An aromatic landmark, a phenylalanine on a strand, sat beside leucines and an acidic loop in this site on the FeS cluster biogenesis domain-containing protein from Desulfobulbaceae. The binder was an antibody Fv, numbered sequentially along each chain. Every structure and every effect on binding here was computed, not measured.

Target: MLTVTAAAIENLKGYMAQNKISTPIRVTIQRSCSGMGLALALDEKKTDDKVFEEDGITFVIDGDVLSSTGKITVDYLKSSGCGCSGDGGFNITSEKKLTSSAGGCGGSCSSGCSC

Starting antibody: VH: QVQLQESGPGLVKPSETLSLTCTVSGGSIDFSNYIWGWIRQPPGKGLEWIGSIYNSGDTDYNPSLKSRVTISVDTSKNQFSLKMNSMTAADTAVYYCARNKNGSPPPGLIQVEQYFDYWGQGTLVTVSS VL: QSALTQPPSVSGAPGQRVAISCTGSSANLDKSYYFHWYQQLPRTAPKLLIYGDKKRASGVPDRFSGSQSGTSASLVITGLQPEDEADYFCQSYDFFNGLFVFGTGTKVTVL

Co-folded model of the target and the binder:
């Protein structure tokens, strides 16, 4: 199942309206320096996708990915302080851990922002 | 319609630096909806992506070329540029500038459909002593 | 990184159907992988032909179509015409590694 917080919906709606985007939002696996994680992608619906509708936004997730993750939560985390331009970001978590044991370079909060 | 035009020298000596400029007309480079790229094609061969730049000045480079490539943007002139150091005969190619339709989404949001919808005419750069 | 493999050439008589394959070898990509196609007429720049596997760029005739199956894609030209004689390149984007990957190219000859 997919849970999308109010903060995430608000930020997606704002971005999509500003850029006149109406495509679905895909939850996908992304490799990073911290191993494997989840990310959002602008993408069209495909065969085998599970589809979720939240406040007029269509979310799609590959069925195999959803089986591997279990319940997914999409949130938006504000940067500290004044929230420098474009500095906040989406945070996607899952019920089941993605199976990378590689140590991560966890995100450093606000180290590059000096509002 | 948007048009792109490459300019710069057609001949570069070995070990010297190539400098090319792409001039954009019929549209503004300052829109965040697009990414601006450089691609090259050795004579009779395929295409190789060199790198791309956002209107913000942020860049992405082909890892095989990254150590000697710099891409920059000048929004006031509606131009972006390529510098490539330490040129060799293997760098002889037609160099294209091109537009990638996808802008910069917020952190944690990516666009998976990445392609070049408009291309310049290309400029041949020959590396010869 | 891996190139996309295409046959070096294909040919057909006017009115015939030709198909161009494009095969990748990436082992760790998810199912979001898209293929795009460019036509390059002699001594000209590449021109976008098909994007997102099967969507035609503006002005591209219906006789051009694209499809994808797994890590392979196909460009099909029906009703082949003399002006279709060109080089054709597929392209994908490896968003895990941030790389644009082009195919080896296919020359289409109209007999």

Initially, CDR-H3 lay against that phenylalanine, target F90, and along the target's L40 to L42 strand, while the light chain met target D43, E44 and K46. Each round made replacements in the template, the best design so far.

## Round 1

Light K55W+F95R was predicted to bind worse. Light K55, in CDR-L2, had formed a salt bridge with target E44, which tryptophan cannot reproduce, while light F95, in CDR-L3, had grazed target I29. The variant could not be placed reliably, so its contacts were unknown.

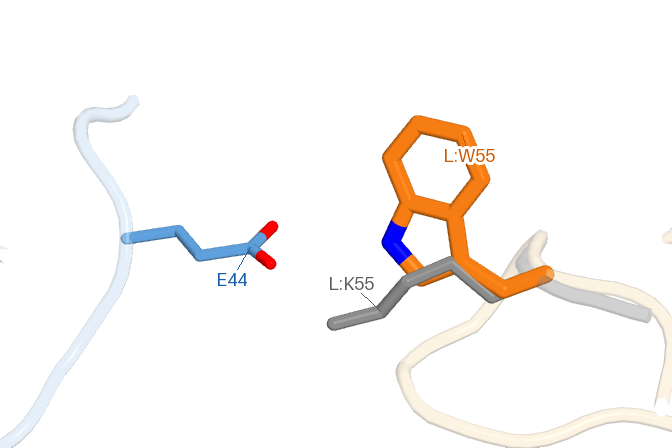
Light K55W is overlaid on the earlier pose near target E44, with the old side chain gray, the new orange and the target blue. Throughout, dashed lines are the polar contacts of just the one model drawn; some don't hold up in repeat predictions, and the text doesn't count them.

## Round 2

With heavy P107T + light Y34L, the modelled interaction got weaker. Heavy P107 had shared a backbone hydrogen bond with target F90. Light Y34, in CDR-L1, had hydrogen-bonded to target D43 and rested against D43 and K46. Leucine lacks tyrosine's hydroxyl, a possible cause, but no dependable pose emerged.

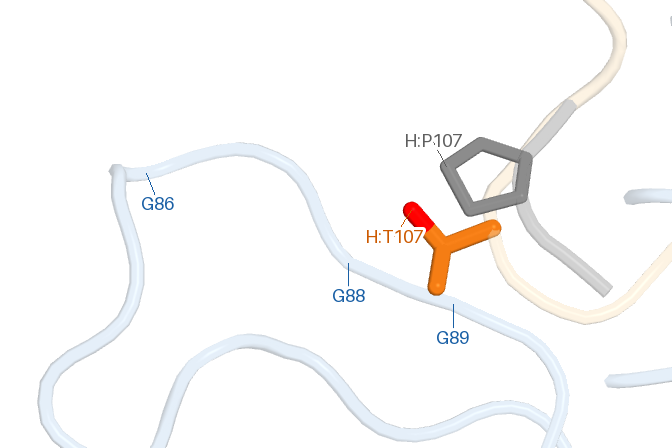
Heavy P107T is shown with target G86, G88 and G89.

## Round 3

Light Y33W+Y34F was computed to be unfavorable. Light Y33 had no consistent contact, while phenylalanine at light 34 kept the ring but dropped the hydroxyl suited to target D43. An uncertain pose left the cause unresolved.

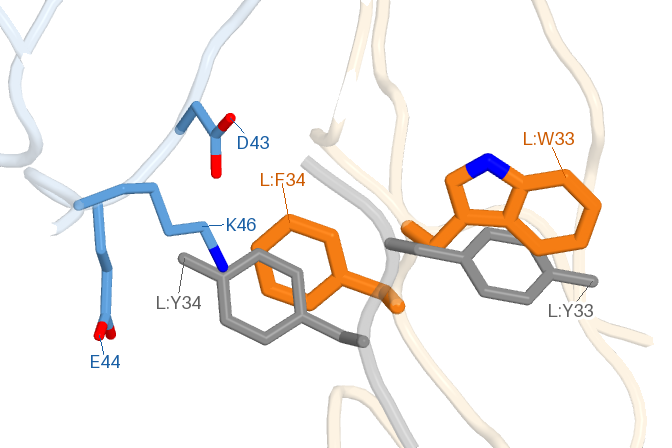
Light Y33W+Y34F appears with target D43, E44 and K46.

## Round 4

Heavy L109K+I110T weakened the modelled interaction. Heavy L109 had nestled among target Y15, L40, A41 and L42, and heavy I110 had paired with the same strand's backbone. A charge probably suited that greasy patch poorly, although the variant's placement was unreliable.

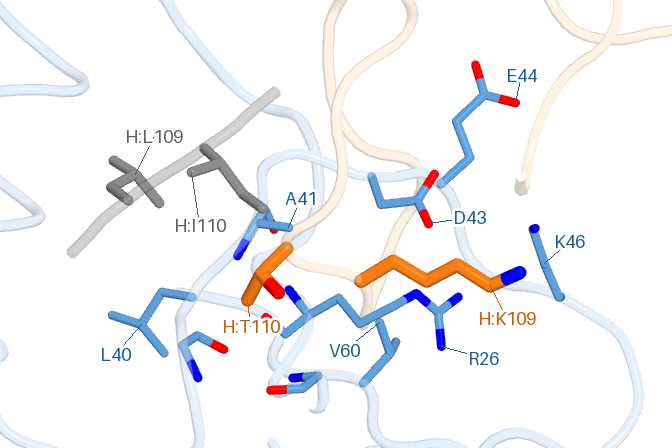
Heavy L109K+I110T is overlaid on the earlier pose near target residues including A39, L40 and A41.

## Round 5

Heavy G108I + light Y34W was predicted to bind worse. Added bulk might have disturbed the glycine's backbone bond to target L40 or the tyrosine's bond to target D43, but there was no trustworthy pose to check.

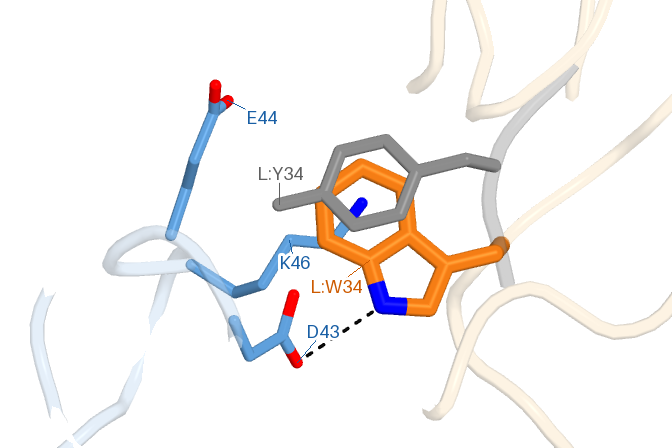
Light Y34W is shown beside target D43, E44 and K46.

## Round 6

Heavy V112I was predicted to bind better and entered the template. Both side chains leaned on target D43, but the pose shifted. Heavy E113 moved away from the like charge of target E44, light F96 reached target M36, and heavy I110 met target A39 while losing its backbone bond to L42. The extra carbon may have acted through this repositioning.

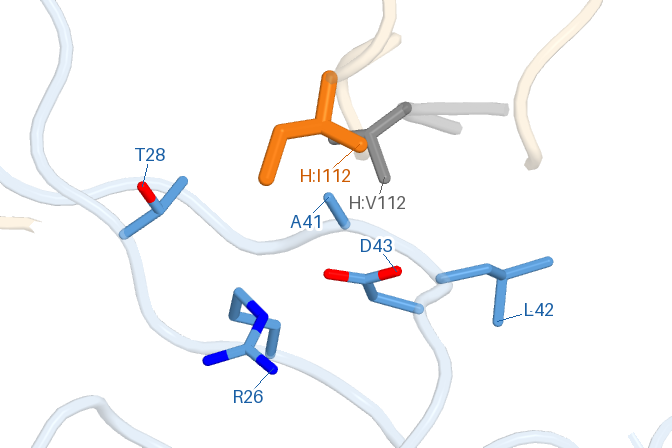
Heavy V112I appears with target R26, T28, A41, L42 and D43.

## Round 7

Light L29R+Y34F made the modelled interaction much weaker. Light L29 had only brushed target D62, V65 and S68, whereas the template's light Y34 now hydrogen-bonded to both target D43 and K46. The missing hydroxyl was again a suspect, though the pose remained uncertain.

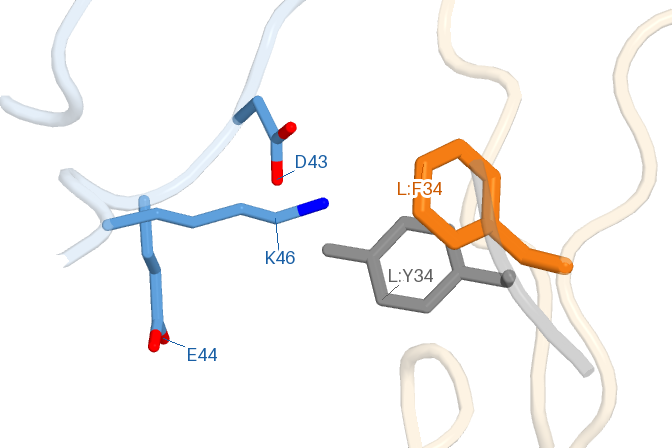
Light Y34F is drawn with target D43, E44 and K46.

## Round 8

Heavy G103P+I110T was computed to be strongly favorable, and both replacements were carried forward. Heavy G103 had lacked a stable contact; proline skimmed target N19, I21 and L42 and may have stiffened CDR-H3. As the pose shifted, the backbone bond at heavy 110 switched from target L40 to L42, and heavy L109 gained target Y15 and I25. Neither replacement could be credited alone.

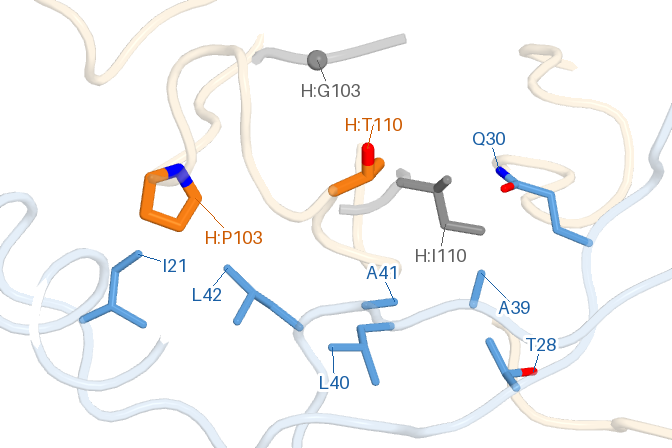
Heavy G103P+I110T appears with target residues including I21, Q30, L40 and L42.

## Round 9

Heavy S104M was predicted to bind much worse. Serine had lightly touched target Y15 and L42; methionine found no lasting partner. The pose moved and heavy L109 lost target Y15 and I25, suggesting that a peripheral residue could unsettle the loop's central contacts.

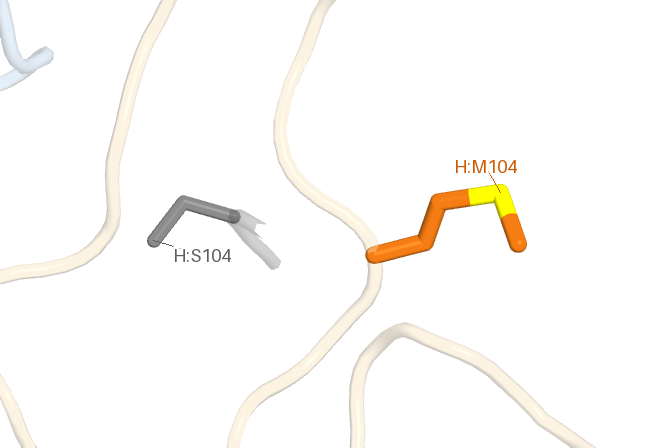
Heavy S104M is shown with the old binder overlaid on the new pose and no target residue near enough to draw.

## Round 10

With heavy L109F + light L29F, the modelled interaction got much weaker. Heavy F109 added target L12, A41 and F90 to leucine's neighbors but lost a backbone hydrogen bond to Y15. Light 29 stayed against target I29. In the shifted pose, heavy T110 and I112 lost their backbone bonds to target L42, so broader packing came with trade-offs.

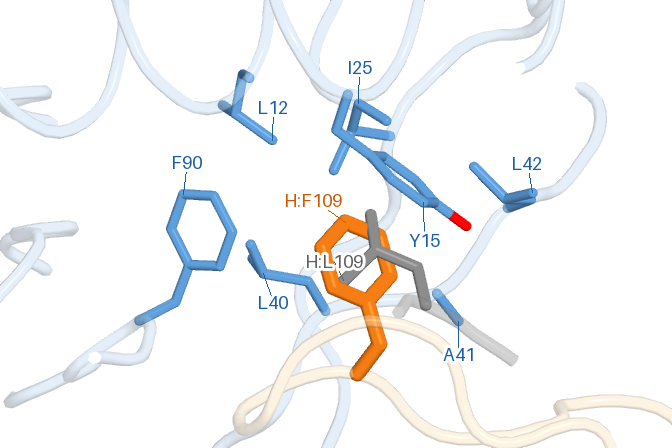
Heavy L109F is drawn among target L12, Y15, I25, L40, A41, L42 and F90.

## Round 11

Heavy P105L+L109F strengthened the modelled interaction and became the template. Heavy 105 traded packing against target N19 for glancing contact with Y15 and L42. Heavy F109 again filled the hydrophobic pocket, and the same bonds to target L42 disappeared. Meanwhile, heavy P106 settled against target Y15 and F90, and heavy T59, in CDR-H2, bonded to the backbone of target S108.

Since round 10 shared heavy L109F, the accompanying replacement mattered: light L29F may have hurt, heavy P105L may have helped, or both.

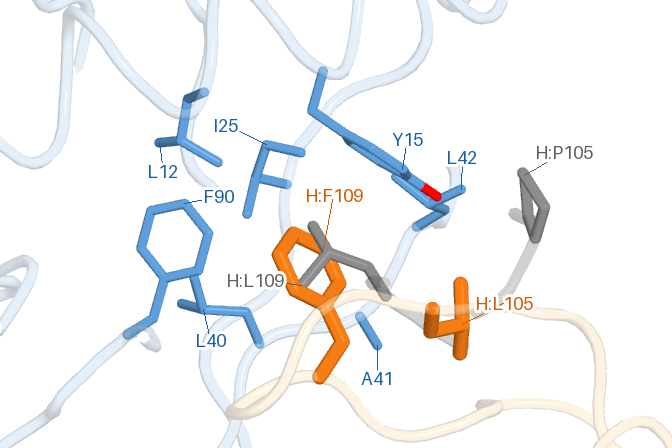
Heavy P105L+L109F appears with target residues including Y15, I25, L42 and F90.

## Round 12

Light F95I+N97E was computed to be strongly unfavorable. Light 95 exchanged a backbone bond with target R31 for packing against Q30. Light E97, like the asparagine, only grazed R31, forming no salt bridge. The pose also shifted light L29 off target D64 and S68, plausibly adding to the cost.

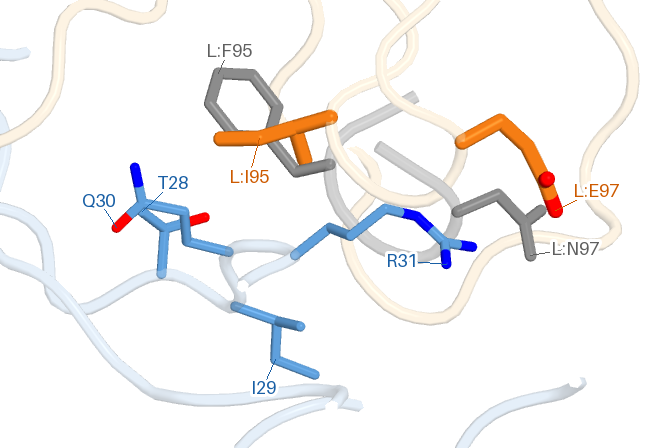
Light F95I+N97E is shown with target T28, I29, Q30 and R31.

## Round 13

Light Y33W alone was predicted to bind much worse. Although idle at the start, this tyrosine now lay against target R26, T28 and K46 and hydrogen-bonded to T28. Tryptophan managed only a backbone hydrogen bond to K46, suggesting that its larger ring fitted this polar niche poorly.

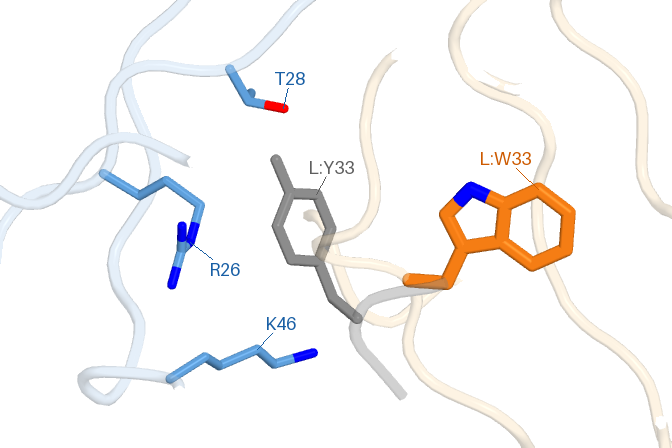
Light Y33W appears beside target R26, T28 and K46.

## Round 14

Heavy G108I+I112N left the modelled interaction far weaker. Heavy I108 touched target Y15 and F90 but lacked glycine's backbone bond to L40. Heavy N112 gained a hydrogen bond to target D43 while losing A41. Both replacements thus appeared to loosen the hold on that strand.

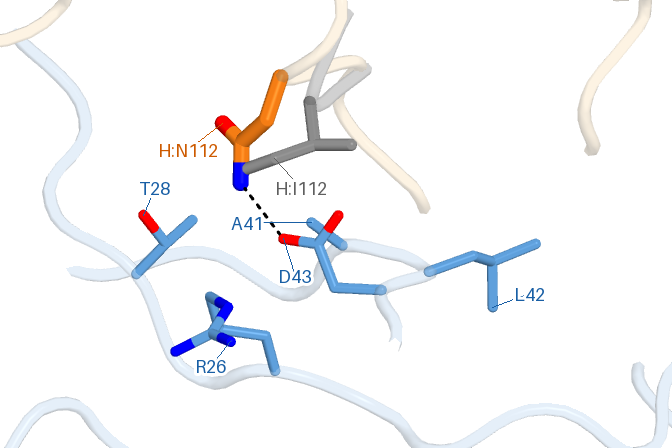
Heavy I112N is drawn with target R26, T28, A41, L42 and D43.

## Round 15

Heavy G108D + light Y34H was computed to be unfavorable. Aspartate kept the backbone bond to target L40 and engaged F90, but heavy P106 lost F90 and heavy P107 lost target G89. Histidine held target D43 without reaching K46. These losses may have outweighed the new bonds.

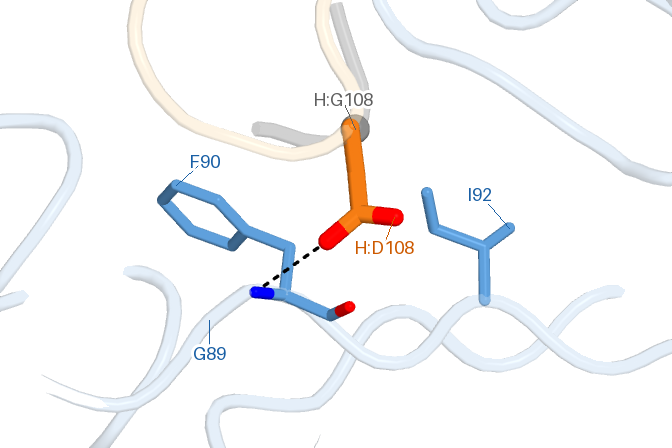
Heavy G108D is shown with target G89, F90 and I92.

## What the predictions favored

The best design came from round 11. It carried heavy G103P+P105L+L109F+I110T+V112I with an unchanged light chain, and was predicted to bind much better than the start.

Final antibody: VH: QVQLQESGPGLVKPSETLSLTCTVSGGSIDFSNYIWGWIRQPPGKGLEWIGSIYNSGDTDYNPSLKSRVTISVDTSKNQFSLKMNSMTAADTAVYYCARNKNPSLPPGFTQIEQYFDYWGQGTLVTVSS VL: QSALTQPPSVSGAPGQRVAISCTGSSANLDKSYYFHWYQQLPRTAPKLLIYGDKKRASGVPDRFSGSQSGTSASLVITGLQPEDEADYFCQSYDFFNGLFVFGTGTKVTVL

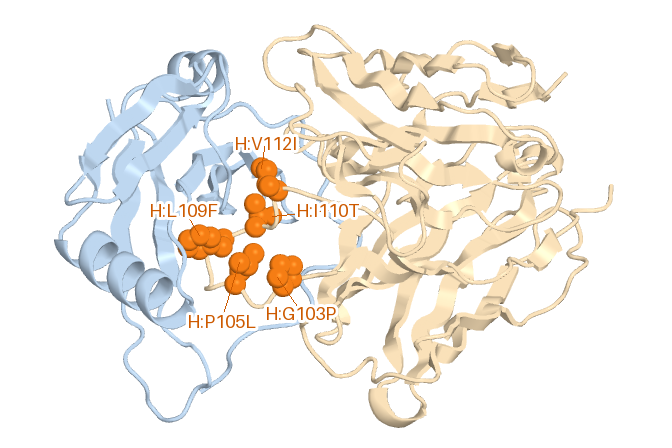
The final complex shows the target in pale blue and the binder in pale orange, with replaced side chains as orange spheres.

The predictions favored a CDR-H3 combining backbone pairing with hydrophobic packing. Heavy P106 and P107 lay by target F90, while heavy G108 and T110 bonded to the backbone of target L40, the threonine also hydrogen-bonding to Q30. Heavy 109 suited a large nonpolar side chain among target L12, I25, L40, L42 and F90. Isoleucine at heavy 112, against target A41 and D43, was the only replacement computed to be favorable in isolation.

On the light chain, they favored tyrosines at 33 and 34, offering rings and hydroxyls to target T28, D43 and K46. Light K31 complemented acidic target D62 and D64, light L29 rested on the adjoining helix, and light F95 paired with the backbone of target R31.

The clearest replacements to avoid were heavy S104M and light Y33W, each strongly unfavorable alone in the modelling. The predictions also discouraged lysine at heavy 109 and replacing heavy G108 or light L29, Y34 or F95, although that evidence came only from paired replacements.